# Editing a nanobody against a Bacillota helix-turn-helix protein

The target, from a helix-turn-helix domain-containing protein: MINMDIEKEVENVNDVRTCNYNSLAMLSREEVAKLCLCHKDMVSMWIGLGMLQATKTSRGYAISQKELERFQEAYKGQDISNPVHAKEAFINMNKR

The starting nanobody: QVQLVESGGGLAQAGGSLRLSCAASGRTSSIDLSAWFRQPPGKEREFVAAGNWDDGSTYYADSVKGRFTISRDNAKNTVYLQMNSLKPEDTAVYYCAASTRDYDDPYYPFQYWGQGTQVTVSS

Backbone model:
Amino acid sequence: MINMDIEKEVENVNDVRTCNYNSLAMLSREEVAKLCLCHKDMVSMWIGLGMLQATKTSRGYAISQKELERFQEAYKGQDISNPVHAKEAFINMNKR
Amino acid sequence: QVQLVESGGGLAQAGGSLRLSCAASGRTSSIDLSAWFRQPPGKEREFVAAGNWDDGSTYYADSVKGRFTISRDNAKNTVYLQMNSLKPEDTAVYYCAASTRDYDDPYYPFQYWGQGTQVTVSS
Repeated sequence: MINMDIEKEVENVNDVRTCNYNSLAMLSREEVAKLCLCHKDMVSMWIGLGMLQATKTSRGYAISQKELERFQEAYKGQDISNPVHAKEAFINMNKR
Repeated sequence: QVQLVESGGGLAQAGGSLRLSCAASGRTSSIDLSAWFRQPPGKEREFVAAGNWDDGSTYYADSVKGRFTISRDNAKNTVYLQMNSLKPEDTAVYYCAASTRDYDDPYYPFQYWGQGTQVTVSS
């Protein structure tokens, strides 16, 4: 079976035969902050306000790439750089 | 030009309460937004609560909603975090943060930060 449009085929490079899909890789708060051009305290605020969904792990928060894409699309063009504006944007998005 | 100093941390039992204070000094009259963040042991700093003092709106992380309350006293230079129904997971260094009305920085969410106060909740 050929998977031409999504990602490279699975390659078994780990001792537990794990998949190596870059599109499935989880992002840390630091990685999200770099991609969003902000400090990780900003990312922590977005997670705390419920705007950005994250999984708590032993190493910190993990954010899926799909969730980051949803987040960026949902808030494009909006000021989310402080909790007042961020919460207003969150409320307004949910009225749709 | 603004200094923030936290106090009121210490040891609490699970189910207990603590009240943290954040005293502001310097040019405090334009401060309209305050927050609390916390840093659990070995983890990155996370958002706890914020207050907008122009309209009285408050905002909370889901993990503390209904248990913690942010407020400012009538003197308007001290912000509080009332922490009720404490859990061991609330153990962290708690940081106060604040911004003025004209603060507009897309990189940092807050302009001023305190040094932190330790809260330890034993089971």

The site spans helical surfaces around target D41, M45, P83 and K87, plus loop residues including L37, C38, H39 and N82. The nanobody covers it with both its framework and its binding loops, the CDRs. Numbering is sequential along each chain.

All structures and outcomes here are computed, so they predict binding and do not measure it. Each design edits the current lead, initially the starting nanobody, and is compared with it. Edits carry forward only when a design becomes the lead.

## Y107W + P109A

Problem: In CDR3, Y107 lies against target L37, C38 and H39, and P109 against target D41 and M42. What do these edits do?

Solution: Computed binding goes down sharply. W107 keeps the tyrosine's contacts, but A109 only grazes M42. Losing proline's packing and rigidity may be responsible, though neither edit is isolated.

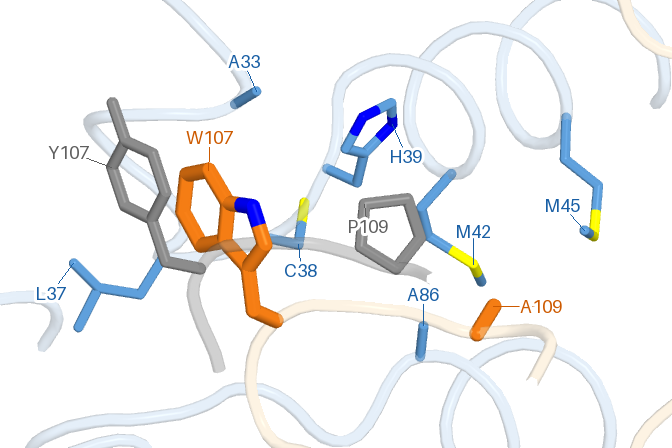
Y107W + P109A near target L37, C38, H39 and M42, with old side chains gray, new ones orange and target residues blue. These views use one predicted model apiece and draw its polar contacts as dashes; a bond that most other predictions lack is treated as absent in the text.

## N52S + R101S

Problem: N52 in CDR2 touches target V84, while R101 in CDR3 has no lasting partner. How does serine fare at both?

Solution: The pair is predicted to be tolerated, and the lead stays. S52 skims V84 and S101 has no partner, suggesting that neither original residue contributes much here.

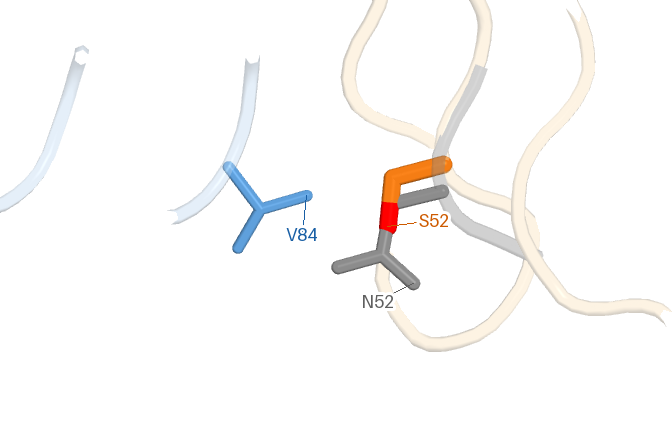
N52S beside target V84.

## N52F + Y108R

Problem: N52 rests on target V84, and Y108 in CDR3 on target H39. What follows these swaps?

Solution: The modelled interaction gets stronger, making this the current lead. F52 spreads across target P83, V84 and K87, whose hydrocarbon surfaces probably suit an aromatic ring, and binder D55 gains a salt bridge to K87. R108 leaves the target, while binder P106 and P109 take over H39 from Y107. Either edit could contribute.

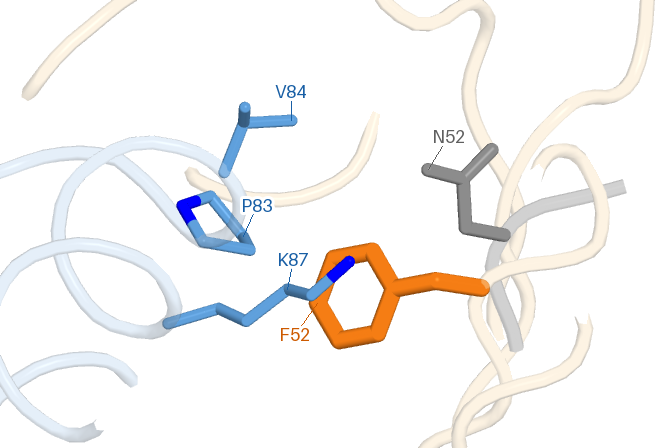
N52F with target P83, V84 and K87.

## D55E + S99G + D104T

Problem: D55 in CDR2 pairs with target K87. In CDR3, S99 has no steady contact, and D104 hydrogen-bonds to target N82 near target D79. How does binding respond?

Solution: Computed binding goes up, and all three edits enter the lead. E55 keeps the salt bridge, G99 stays unengaged, T104 brushes target S81, and binder T100 gains a backbone hydrogen bond with N82. Removing an acid near D79 may relieve repulsion, but the credit cannot be divided.

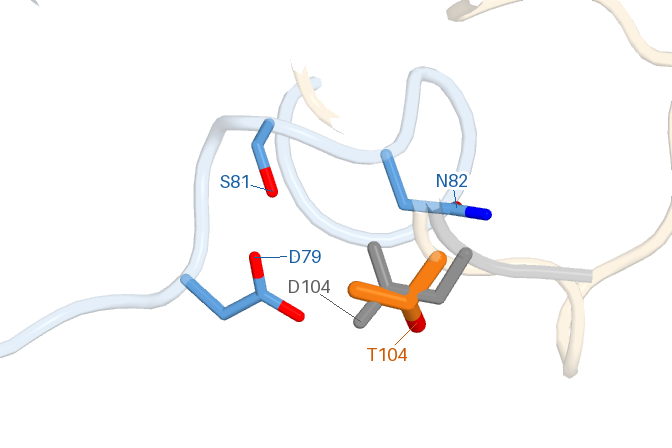
D104T near target D79, S81 and N82.

## T100R + Y103S

Problem: These CDR3 residues both make backbone hydrogen bonds with target N82. Does changing their side chains matter?

Solution: The pair is predicted to be advantageous and joins the lead. Both bonds persist, and binder L33 loses target V84. The contacts do not explain the gain.

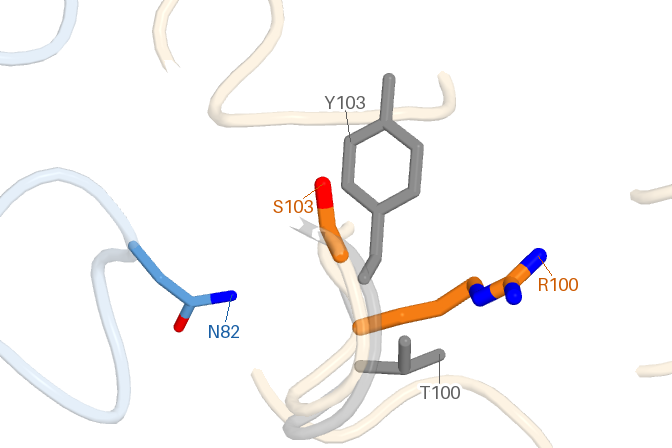
T100R + Y103S around target N82.

## A50F + R101V

Problem: A50 in CDR2 touches target M45. R101 now makes backbone hydrogen bonds with target N82 and H85, lies against V84 and pairs with E88. What happens with two hydrophobic replacements?

Solution: The modelled interaction gets much weaker. V101 keeps only V84. F50 reaches target M45, P83 and K87, but binder F52 loses M45 and P83. Crowding between the rings and the loss of arginine's polar contacts are both plausible causes.

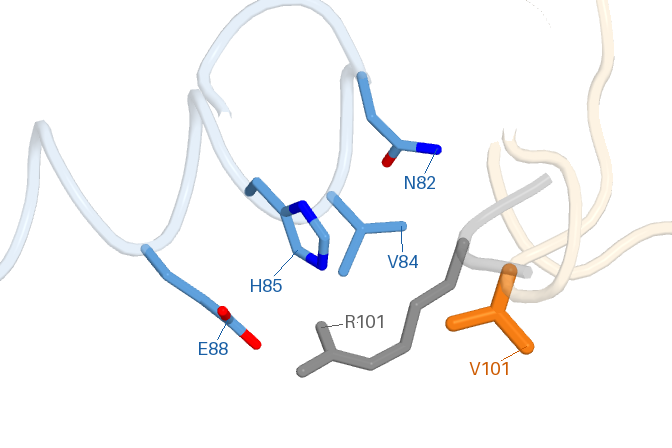
R101V with target N82, V84, H85 and E88.

## Y107W + P109K

Problem: Y107 covers target L37 and C38, and P109 sits against target H39, M42 and P83. How do a larger ring and a lysine fare?

Solution: They are predicted to be severely damaging, and no reliable binding position emerges. A flexible, charged lysine may be a poor substitute for proline on this largely nonpolar patch.

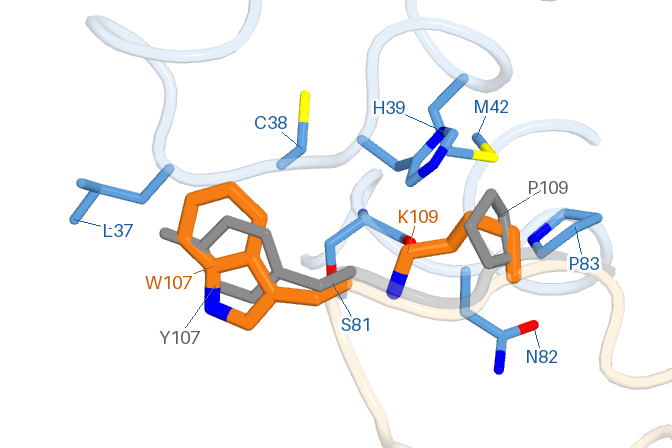
Y107W + P109K near target L37, C38, H39, M42 and P83.

## F52S + E55G

Problem: F52 spans target M45, L49, P83, V84 and K87, and E55 pairs with K87. What does shrinking both do?

Solution: Computed binding goes down. Neither new residue holds the target, and binder D54 also loses its salt bridge to K87. CDR2 probably suffers from giving up both packing and charge pairing.

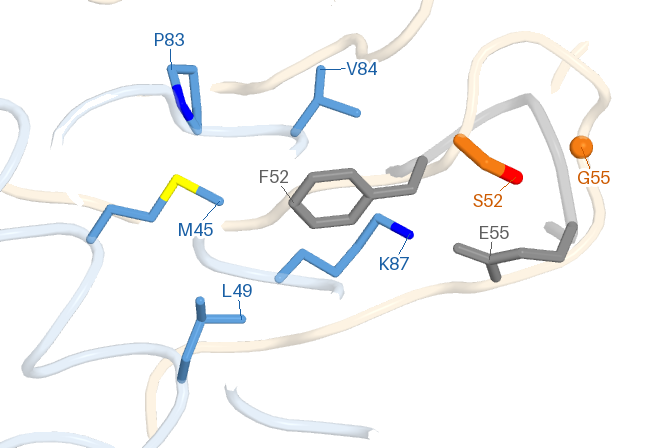
F52S + E55G with target M45, L49, P83, V84 and K87.

## D32V + Y107R

Problem: D32 in CDR1 grazes target V84, and Y107 lies on target L37 and C38. What is the effect of this pair?

Solution: The modelled interaction gets weaker. V32 still only grazes V84, while R107 leaves L37 and C38 and merely brushes target H39. Binder D54 and R100 lose their links to target K87 and N82. Lost aromatic packing is a likely contributor.

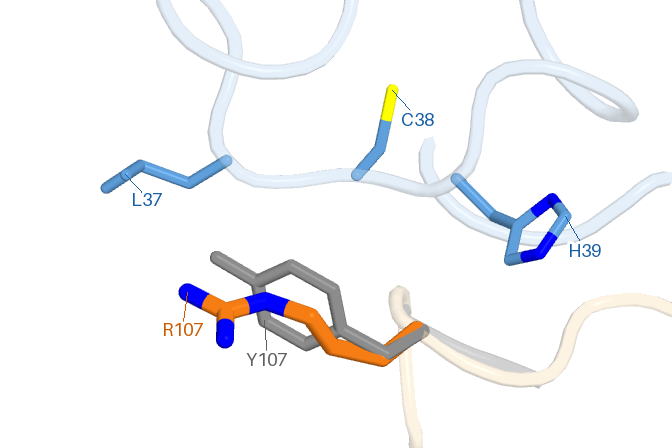
Y107R near target L37, C38 and H39.

## D32Y + P109H

Problem: D32 has slight contact with target V84, and P109 nestles against target H39, M42 and P83. How do aromatic residues perform here?

Solution: Computed binding falls steeply, leaving the nanobody's placement uncertain. Histidine is bulkier and more polar than proline and may disrupt CDR3's fit, though Y32 could also be involved.

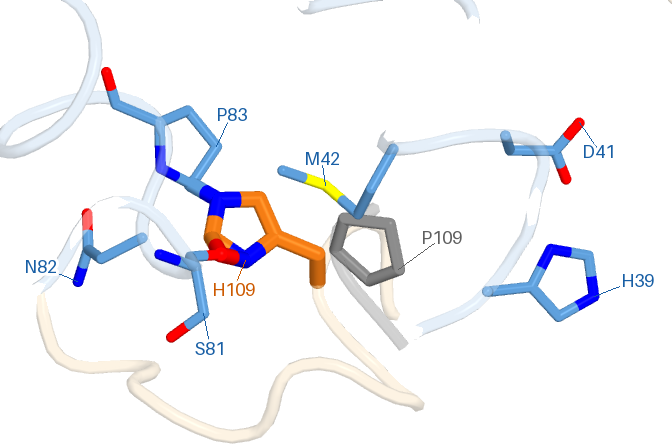
P109H near target H39, M42 and P83.

## A50R + D54G

Problem: A50 touches target M45, and D54 in CDR2 pairs with target K87 while lying near target E88. What results?

Solution: The edits are predicted to be very damaging, with no dependable docked structure. Arginine may be too large for the space beside M45, and glycine cannot form the salt bridge.

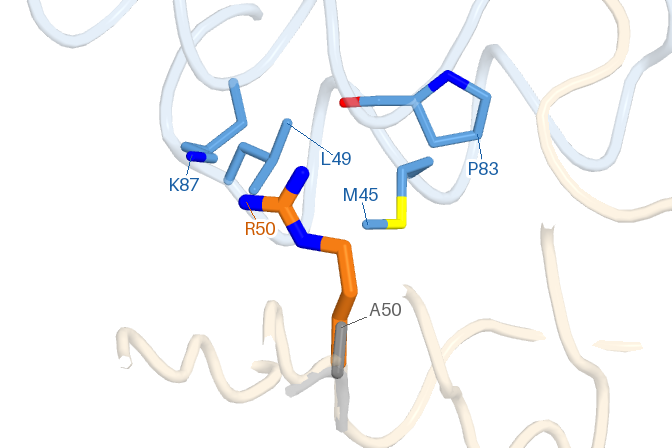
A50R near target M45, L49, P83 and K87, overlaid on the lead's pose.

## F52V + S57Y

Problem: F52 bridges the target surface from M45 to K87, while S57 in CDR2 just reaches K87. Can the aromatic ring move to position 57?

Solution: The modelled interaction becomes far weaker. Neither V52 nor Y57 keeps a steady contact. Valine is hydrophobic but apparently too short, and the tyrosine does not compensate.

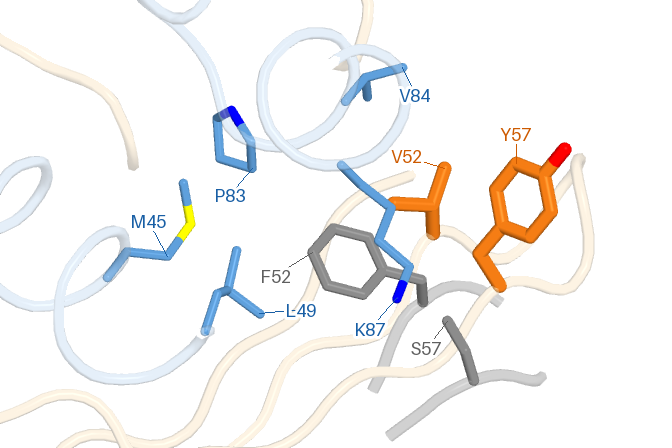
F52V + S57Y with target M45, L49, P83, V84 and K87.

## Y59F + Y107W + P109M

Problem: Y59 in CDR2 contacts target L49, K87 and F90. Y107 covers target L37 and C38, and P109 meets target H39, M42 and P83. How do these hydrophobic replacements fare?

Solution: Computed binding drops heavily, and no trustworthy arrangement appears. Greasiness alone may not replace proline's shape, although the other edits cloud that inference.

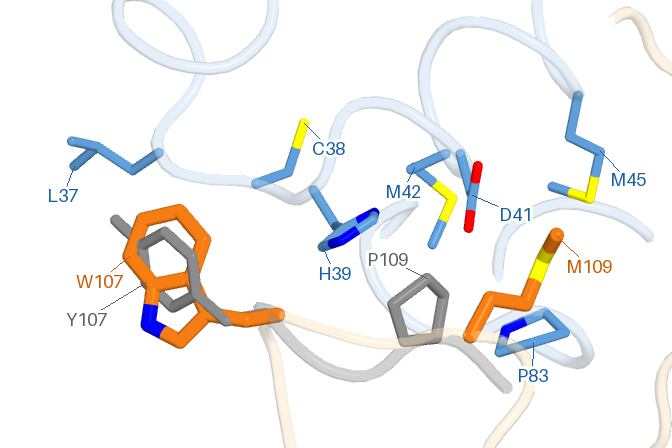
Y107W + P109M near target L37, C38, H39, M42 and P83.

## F52E + P106T + F110Y

Problem: F52 covers the patch around target P83. In CDR3, P106 touches target C38 and bonds backbone to backbone with H39, while F110 rests on target M45 and P83. What does added polarity do?

Solution: It is predicted to be highly damaging. E52 touches only target V84, T106 shifts to target S81, and Y110 keeps only P83. Binder Y107 regains H39, but both salt bridges to target K87 vanish. Polar groups probably suit this nonpolar surface poorly.

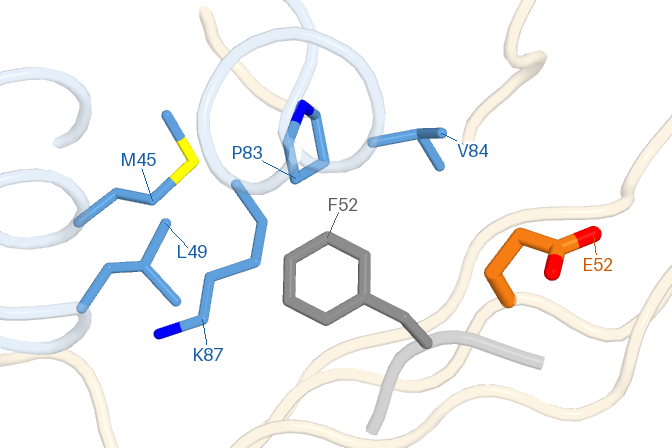
F52E with target M45, L49, P83, V84 and K87.

## F52Q + R100L + P109H

Problem: F52 and P109 both press on target P83 and nearby side chains, and R100 makes a backbone hydrogen bond with target N82. What follows changing all three?

Solution: The modelled interaction weakens greatly, without a credible docking position. Disturbing two packing residues at once is a likely cause, and L100's role is unclear.

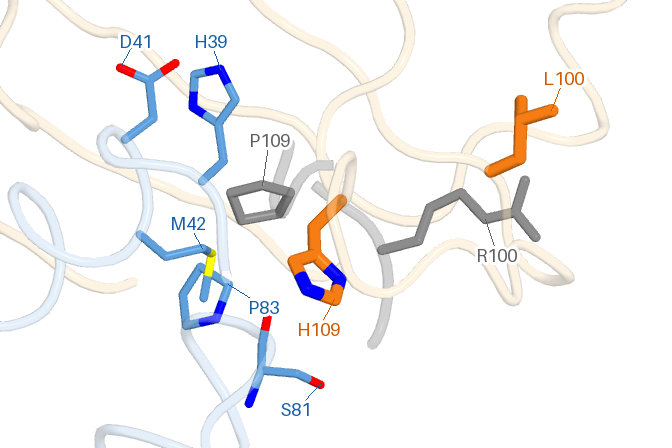
R100L + P109H near target H39, M42, S81 and P83.

## F52S + R101S

Problem: F52 spreads from target M45 to K87, and R101 engages target N82, V84, H85 and E88. How does serine at both fare in the current lead?

Solution: Computed binding goes far down. S52 has no lasting contact, and S101 only skims N82. The same serines are tolerated in the starting nanobody, probably because these positions have few contacts to lose there.

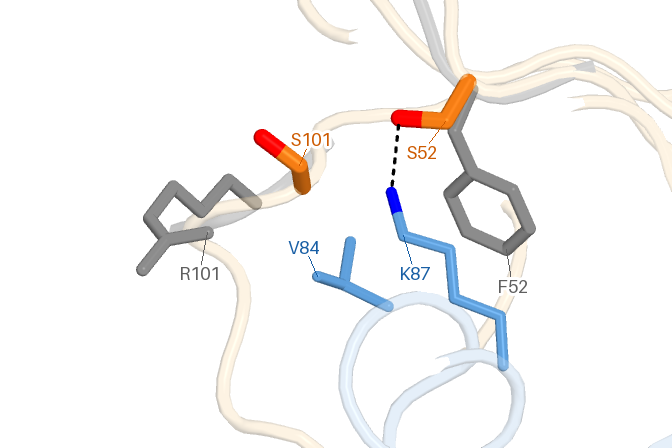
F52S + R101S near target V84 and K87, with the lead overlaid on the variant's pose.

## L33Y + F52W + R100S

Problem: L33 in CDR1 touches target P83, F52 covers P83 and its neighbours, and R100 has its backbone bond with target N82. What does this combination do?

Solution: It is predicted to be tolerated, and the lead is unchanged. Y33 keeps P83, W52 holds target V84 and K87, and S100 just brushes V84. New contacts, including binder F37 with target M45 and binder F47 with target L49, may offset the narrower packing at 52.

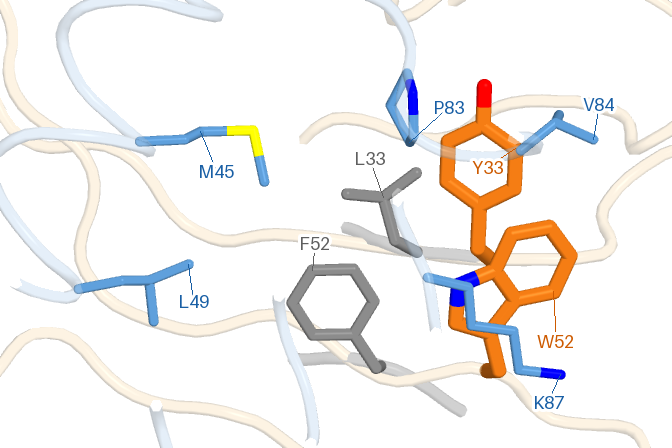
L33Y + F52W with target M45, L49, P83, V84 and K87.

## F52K + Y59M + P109W

Problem: F52 and Y59 share target L49 and K87, and P109 fits against target H39, M42 and P83. How do these replacements fare?

Solution: They are predicted to be badly damaging, and the complex cannot be placed with confidence. K52 could repel K87, and W109 may be too bulky.

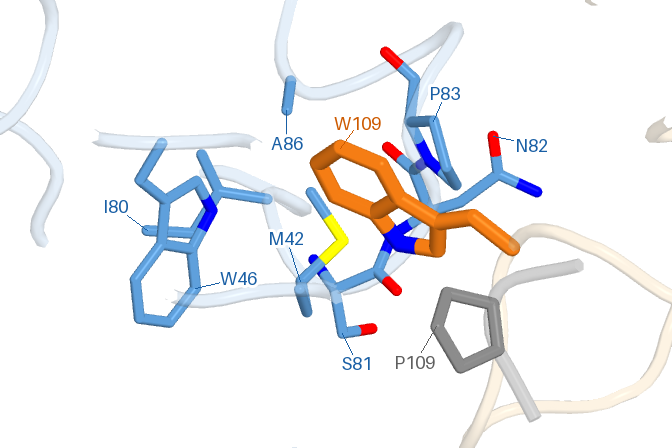
P109W near target M42, W46 and P83, overlaid on the lead's pose.

## F52E + E55Y

Problem: F52 lies across target M45, L49, P83, V84 and K87, and E55 pairs with K87. Can the acid and the aromatic trade places?

Solution: The modelled interaction gets much weaker. E52 retains only V84, Y55 has no steady partner, and binder D54 loses K87. Each chemistry seems suited to its original place.

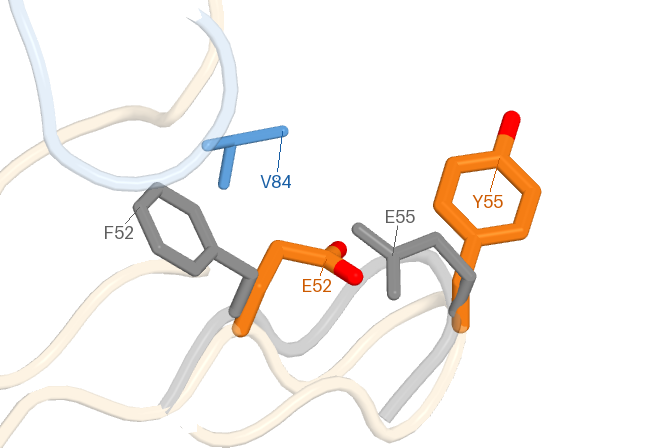
F52E + E55Y near target V84, with the lead overlaid on the variant's pose.

## What this target wants

The best design carries N52F + D55E + S99G + T100R + Y103S + D104T + Y108R. Its computed binding is far above the starting nanobody's, and its interface is modelled with confidence.

Its sequence: QVQLVESGGGLAQAGGSLRLSCAASGRTSSIDLSAWFRQPPGKEREFVAAGFWDEGSTYYADSVKGRFTISRDNAKNTVYLQMNSLKPEDTAVYYCAAGRRDSTDPYRPFQYWGQGTQVTVSS

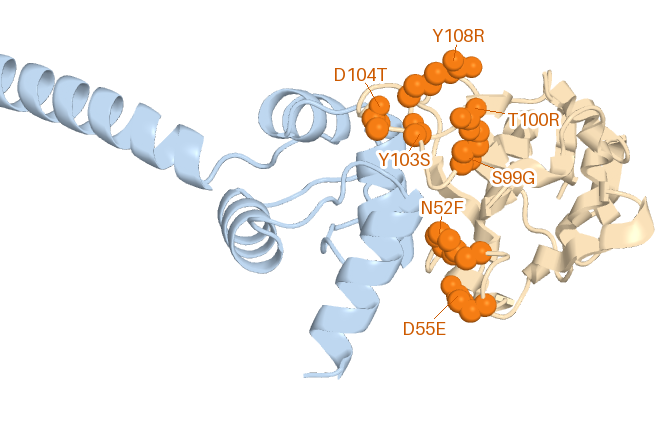
The final complex, with the target pale blue, the binder pale orange and changed side chains as orange spheres.

The predictions favor a large aromatic at binder 52, over target M45, L49, P83, V84 and K87, with a small residue beside it at 50. They favor acids at binder 54 and 55 facing target K87, and arginine at 101 facing target E88. In CDR3 they favor backbone hydrogen bonds with target N82 and H39, tyrosine at 107 against target L37 and C38, and proline at 109 against target M42 and P83. The unedited framework adds packing through F37, F47 and W113, and salt bridges from E44, R45 and E46 to target K40, D41 and K56.

The predictions argue against replacing P109, trading F52 for a small or polar residue, enlarging A50, or removing the charges that face target K87 and E88. Because every design combines edits, each single-position preference remains an inference.